# Nanobody replacements on a strand and helix of TsaB

A tryptophan on a β-strand was the landmark of this site, which also took in a neighbouring helix. The target was TsaB, the dimerization subunit of a bacterial tRNA threonylcarbamoyltransferase complex, and the binder was a nanobody. All structures and outcomes here are computational predictions, and none has been measured experimentally.

Target sequence: MYLGLRTDSPVVEMYLYSVDGERIAFAEWRADRGMAKGLLLHIETFLKTHEAEFTLLKGVFVFAGPGSFTGLRIGITVANALSYSLSVPVVGACGDDIWAADCVSRLQRGKNDRVVVPFYGAAPRITQPKK

Starting nanobody: QVQLVESGGGLVQAGGSLRLSCAASGITDDNYVLGWYRQAPGKERELVAGINRDGDLTYYADSVKGRFTISRDNAKNTVYLQMNSLKPEDTAVYYCAALILGSRLLKYWGQGTQVTVSS

Here is the predicted structure of the unmutated complex.
């Protein structure tokens, strides 16, 4: 299974995928100011509810931005820590609506970013067209 | 004693809507999820939607996401499943469930309510 996290807003998104790329589960947690304290517990609740546990994970993916400094840092820190403690790959993606599918595809191809770093959406100067 | 009392099932045409209710009582553990499972004939019971005690964490099966909405009334300890855009594939017995998240998962079931979606 692959676990996905998105923490760029007060509503945390959690994703569970099979290694075949099918989405097994999706959850939303309205964390507000409690994200740092509660994230790992709510991931555990999510996994247990779907009869899974951390030891079944084969990879982790995380939304890397753009977004708020605090929210992104919390999710990325937890994703990197899970990768380290479970000895599984971690990948991150920025940007658009396909970020999770892109991450899952990269995990399926054996990619590992080793440490995901955040993209905070710095200055509005864009050097590439987005369209 | 955990008790789960369901209501709101019935017969509906495809594209229609139903709202299921479940009144929960007797849960003494602080770490639990209330939710809905469904079971079609010859199939295993599947988790459809869940919501934690505080109501801030919600789950949906992919087959119902965007069509079904789980919610709860904390004052009444009642959970609701709003089912929109119903399909014949949603036909099943729907069970309210309480999932107690201790060192091991304990599941408690309601009696079930039939939902039938005709084409």
């Amino acid at each position: 299974m692959y676990l996905g996290l998105r923490t760029d807003s007060p509503v945390v998104e959690m994703y569970l995928y099979s290694v075949d790329g099918e989405r097994i589960a999706f959850a939303e947690w309205r964390a507000d100011r409690g994200m740092a304290k509660g994230l790992l517990l709510h991931i555990e609740t999510f996994l247990k509810t779907h009869e899974a546990e951390f030891t079944l994970l084969k990879g982790v993916f995380v939304f890397a931005g753009p977004g708020s400094f605090t929210g992104l840092r919390i999710g990325i820190t937890v994703a990197n820590a899970l990768s380290y403690s479970l000895s599984v790959p971690v990948v991150g993606a920025c940007g658009d609506d396909i970020w999770a599918a892109d991450c899952v595809s990269r995990l399926q191809r054996g990619k590992n970013d080793r440490v995901v770093v955040p993209f905070y959406g710095a200055a509005p100067r864009i050097t590439q067209p987005k369209k | 004693q955990v008790q789960l009392v369901e209501s709101g099932g019935g017969l509906v045409q495809a594209g229609g809507s139903l709202r299921l209710s479940c009144a929960a009582s007797g849960i003494t553990d602080d770490n639990y999820v209330l939710g809905w499972y469904r079971q079609a004939p010859g199939k295993e019971r599947e988790l459809v939607a869940g919501i934690n005690r505080d109501g801030d964490l919600t789950y949906y099966a992919d087959s119902v996401k965007g069509r079904f909405t789980i919610s709860r009334d904390n004052a009444k300890n009642t959970v609701y499943l709003q089912m929109n855009s119903l399909k014949p594939e949603d036909t099943a017995v729907y069970y309210c469930a309480a999932l107690i998240l201790g060192s091991r998962l304990l599941k408690y079931w309601g009696q079930g309510t039939q939902v039938t979606v005709s084409s």

Numbering runs sequentially along each chain, with no antibody scheme. At the start, the nanobody's CDR2 lay along the target strand at E28, W29 and R30 and reached across to the helix, while CDR3 met the target's T45, K48 and E51. Every replacement was made in the nanobody, on the running best.

## L57→F/L105→T

L57 in CDR2 rested against the target's W29, H42 and T45, while L105 in CDR3 only grazed its K48 and E51. The mutant scored below the starting design and could not be placed with confidence. A rigid ring may have crowded the space between strand and helix, but the pair left the cause open.

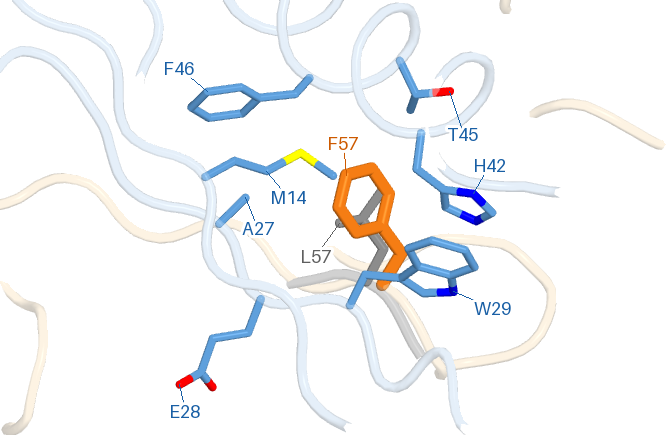
L57→F, with the old side chain gray, the new one orange and target residues including W29, H42 and T45 blue. Here and below, any dashes link polar atoms that lie close in one sampled model; only those that persist from model to model count as bonds in the text.

## N52→T

N52 in CDR2 made only glancing contact with the target's H42. The predicted effect was strongly negative, and no reliable binding mode emerged. So slight a contact did not explain this; perhaps the asparagine helped shape the loop.

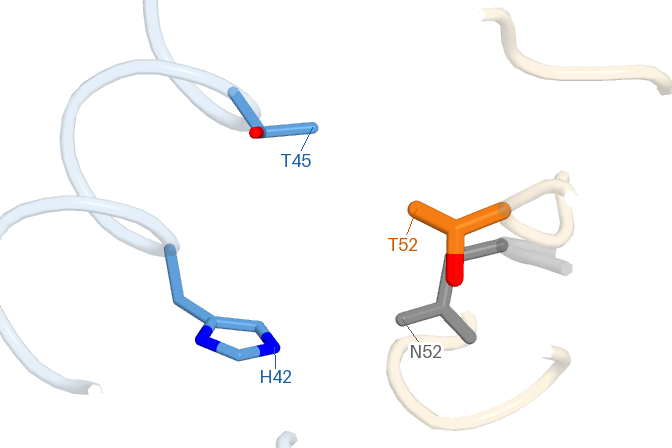
N52→T near target H42 and T45.

## D56→L/S103→R

D56 in CDR2 hydrogen-bonded to the target's W29, leaned on W29 and R30, and paired its backbone with R30. S103 in CDR3 had no lasting partner. This mutant scored far above the starting design and became the running best.

L56 gave up W29 but kept both contacts with R30, whose long aliphatic stem can suit a leucine. R103 found no consistent partner. Elsewhere, nanobody K65 gained a salt bridge to target E28, and L101 left target T45. Neither replacement could be credited alone.

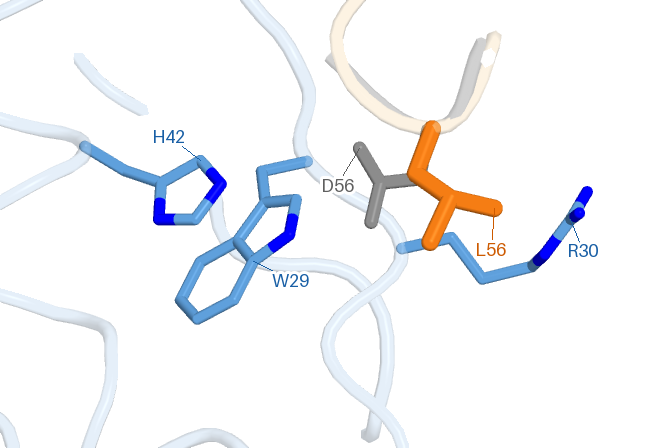
D56→L beside target W29, R30 and H42.

## L56→R/L101→P

L56 held the target's R30 through backbone and side chain, and L101 in CDR3 lay against its K48. The pair scored far below the running best. Neither new residue kept a stable contact, the nanobody moved, and its Y59 lost target F46 and T49. Repulsion from R30 or a loop constrained by proline could have been responsible.

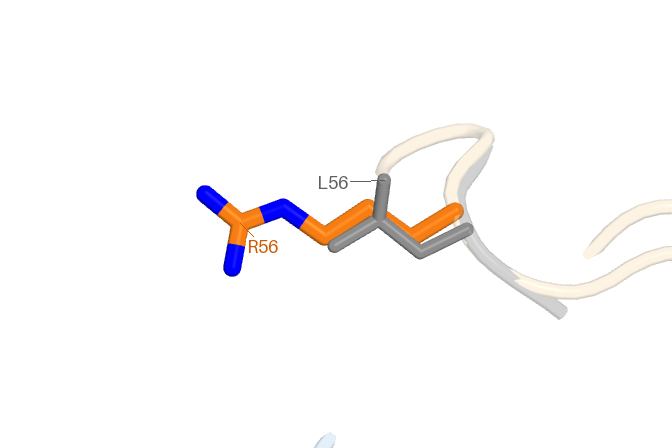
L56→R, with the old binder overlaid on the new pose and no target residue near enough to draw.

## L101→E

Here L101, the leucine against target K48, was replaced alone. The predicted effect was heavily negative, and the complex was too uncertain to read. Glutamate might have paired with the lysine, but that evidently did not compensate, perhaps because a carboxylate is costly to shield from water.

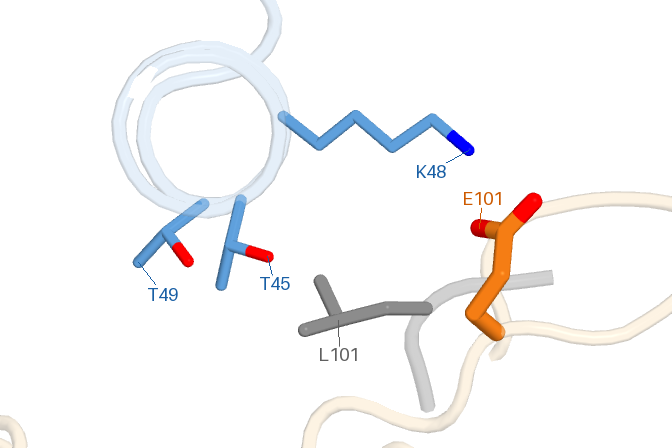
L101→E overlaid on the earlier design's pose, near target T45, K48 and T49.

## Y59→M

Y59 in CDR2 sat among the target's A27, F46, T49 and H50 and hydrogen-bonded to T49. Methionine scored well above it, a large gain that was carried forward.

M59 touched the same residues without the hydrogen bond. Nanobody Y60 and D62 gained backbone hydrogen bonds to target F26 and I24, and L47 met target H50, although the K65–E28 bridge and the L101–K48 contact were lost. A slimmer, flexible nonpolar side chain probably let the two backbones settle closer together.

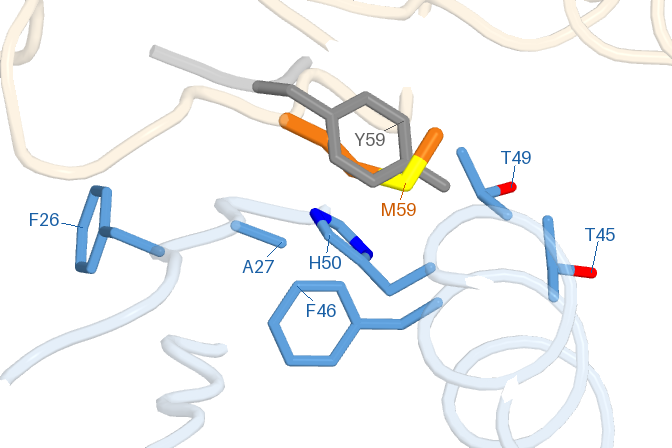
Y59→M among target A27, F46, T49 and H50.

## T58→Q/L101→G

T58 in CDR2 paired its backbone with the target's E28, and L101 now touched its T45. Together the replacements had a strongly negative predicted effect.

The nanobody repositioned, with Q58 disengaged, L56 parted from target R30 and L57 from W29. The G101 backbone bonded to target K48, nanobody N31 bonded to E44 and K48, and V33 met T45. These helix contacts apparently could not make up for the strand, though either replacement might have caused the move.

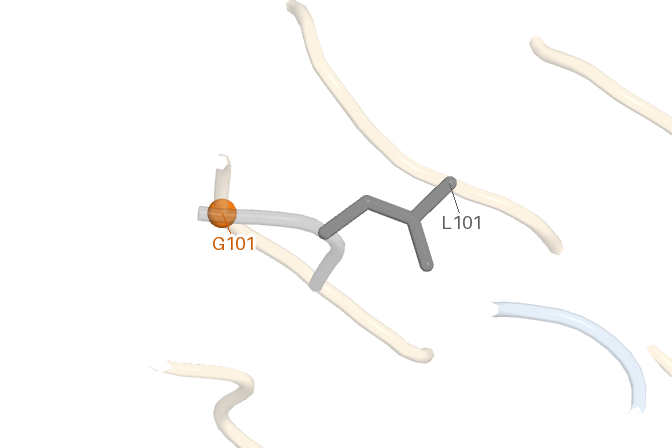
L101→G, with the old binder overlaid on the new pose and no target residue within drawing range.

## L57→I

L57 still bridged the target's W29, H42 and T45. Its isomer scored below the running best. I57 kept H42 and T45 but traded W29 for L41, and the nanobody slid toward the helix, gaining the same N31 and V33 contacts while losing its backbone bonds to target E28 and R30. Hydrophobicity was nearly unchanged, so leucine's shape probably mattered.

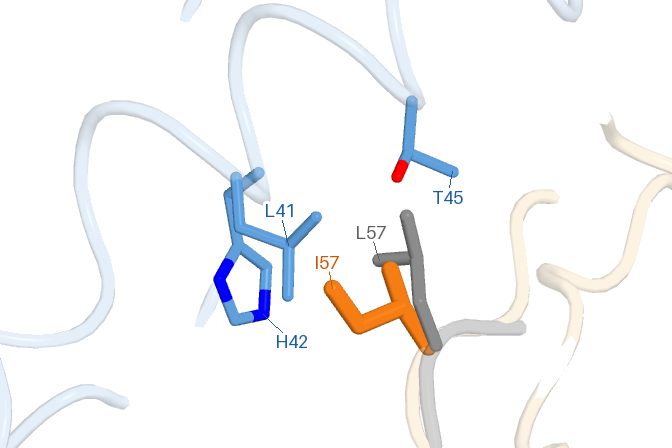
L57→I beside target L41, H42 and T45, with the old binder overlaid on the new pose.

## L56→D/M59→Y

These replacements restored the starting residues where L56 met the target's R30 and M59 met its A27, F46, T49 and H50. The mutant scored far below the running best. D56 recovered its hydrogen bond to W29, but Y59 missed target H50, as did nanobody L47, and D62 lost its backbone bond to target I24. This fitted the earlier preference for methionine without isolating position 56.

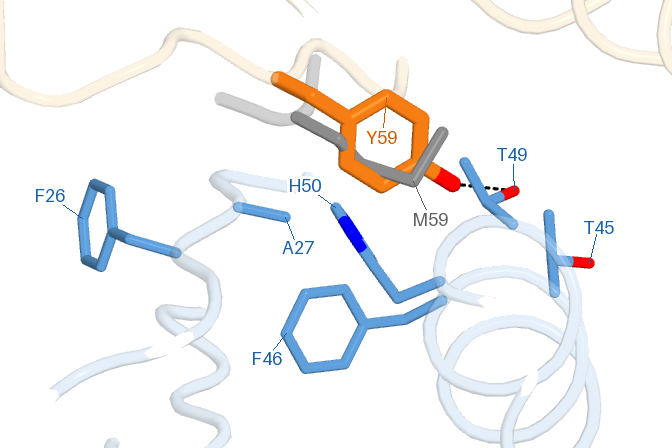
M59→Y among target A27, F46, T49 and H50.

## L57→R

Arginine took the place of the leucine lying between target W29, H42 and T45. The predicted effect was strongly negative, with no trustworthy placement of the nanobody. A long, charged side chain was presumably a poor match for a space that leucine fitted closely.

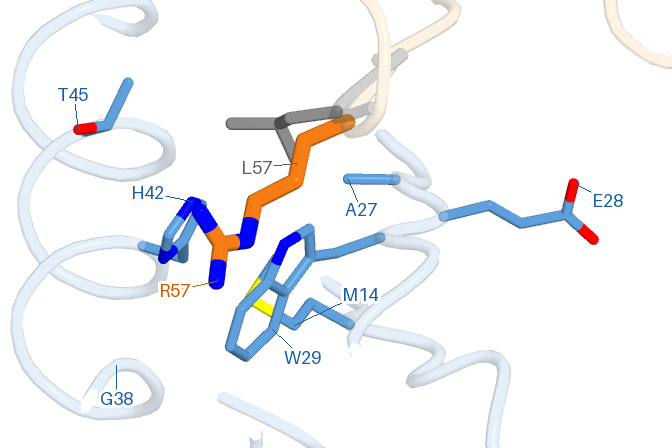
L57→R overlaid on the earlier design's pose, near target W29, H42 and T45.

## L99→S

L99 in CDR3 leaned on the target's T49. With serine, the design scored far below the running best. S99 made no lasting contact, and nanobody K107 no longer lay against target E51. Leucine likely covered the threonine and helped position the rest of CDR3.

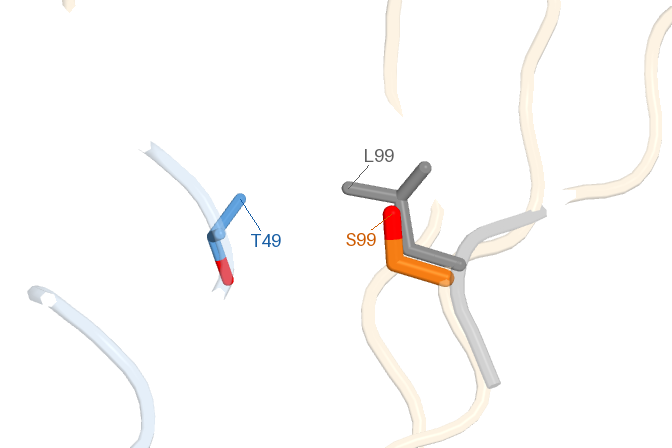
L99→S next to target T49.

## T58→R

T58 engaged the target's E28 through its backbone alone. The predicted effect of arginine was positive, and this mutant became the running best. R58 kept the backbone bond and added a salt bridge to the same glutamate, while nanobody L101 regained target K48. The charge pair probably reinforced the strand pairing.

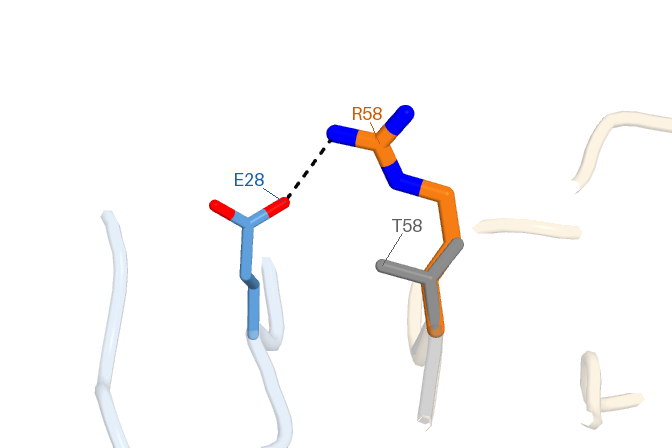
T58→R beside target E28.

## L56→W/M59→K

L56 lay along the target's R30, and M59 was nestled against its A27, F46 and T49. The mutant scored far below the running best and gave no dependable complex. Burying a lysine charge beside F46 was a plausible cost, but tryptophan's bulk could also have contributed.

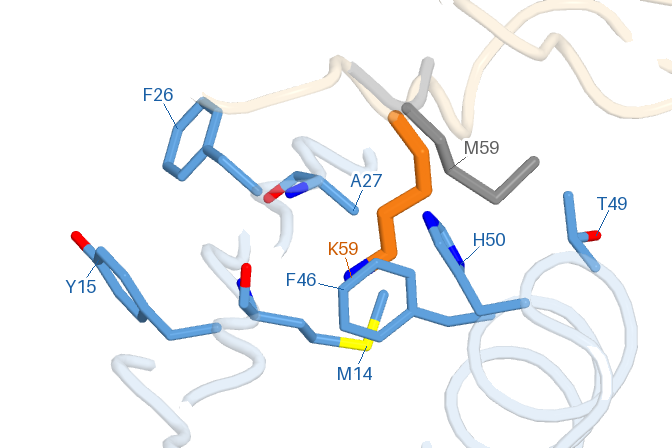
M59→K overlaid on the earlier design's pose, near target A27, F46 and T49.

## L105→T

L105 by now rested on the target's E51. The predicted effect of threonine was negligible, and leucine was retained. T105 merely brushed target K48, suggesting a peripheral position. It also pointed to L57→F as the likelier liability in the first mutant, although the background had changed.

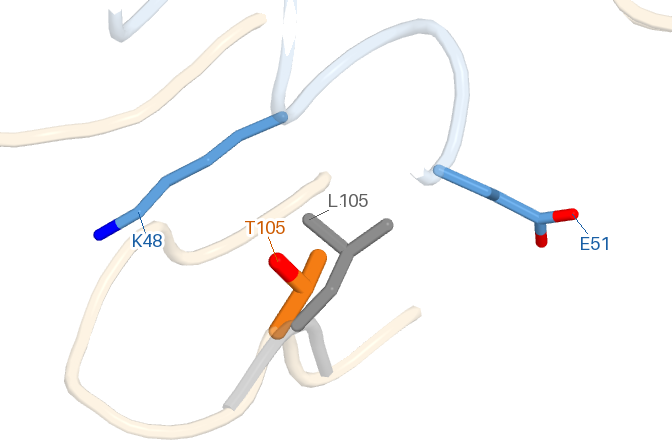
L105→T near target K48 and E51.

## R58→I

R58 held the target's E28 by both a backbone bond and a salt bridge. Isoleucine scored far below it. The backbone bond survived, but the bridge was gone. Nanobody D62 also lost its bond to target I24, L47 left target T49, and K65 came near the like-charged target R23. Charge pairing again seemed to be what arginine offered.

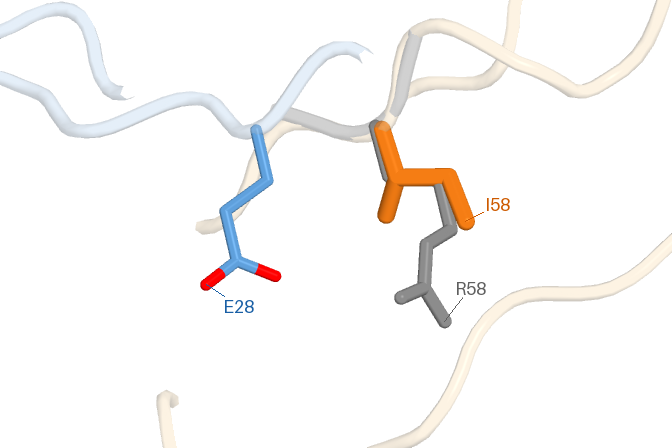
R58→I beside target E28.

## L101→I

L101 touched the target's T45 and K48. The mutant scored about level with the running best, which was kept. I101 retained only K48, so this position apparently tolerated a change of shape if the side chain stayed nonpolar and similar in size.

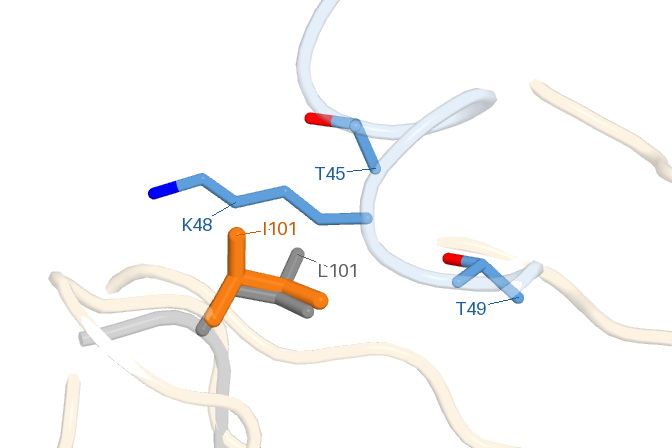
L101→I near target T45, K48 and T49.

## The final design and the target's preferences

The best design overall carried D56→L/T58→R/Y59→M/S103→R. It scored far above the start, with a confidently modelled interface.

Final nanobody: QVQLVESGGGLVQAGGSLRLSCAASGITDDNYVLGWYRQAPGKERELVAGINRDGLLRMYADSVKGRFTISRDNAKNTVYLQMNSLKPEDTAVYYCAALILGRRLLKYWGQGTQVTVSS

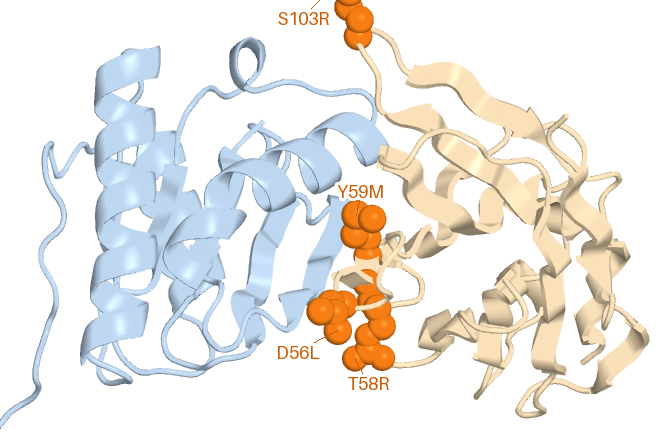
The whole final complex, with the target pale blue, the binder pale orange and side chains that differ from the start as orange spheres.

The predictions favored a nanobody whose backbone followed the target strand, with positions 56, 58, 60 and 62 bonded to target R30, E28, F26 and I24. Along that stretch, they favored leucine at 57 against target W29, H42 and T45, arginine at 58 opposite target E28, and a flexible, nonpolar methionine at 59 against target A27, F46 and T49. Leucine at 56 and arginine at 103 arrived together, so their separate worth remained unknown.

On the helix, the models preferred leucine at 99 over target T49 and leucine or isoleucine at 101 beside target K48, while 105 tolerated threonine. They argued against threonine at 52, isoleucine or arginine at 57, losing the charge at 58, tyrosine at 59, serine at 99, glutamate at 101, and gaining helix contacts at the expense of the strand.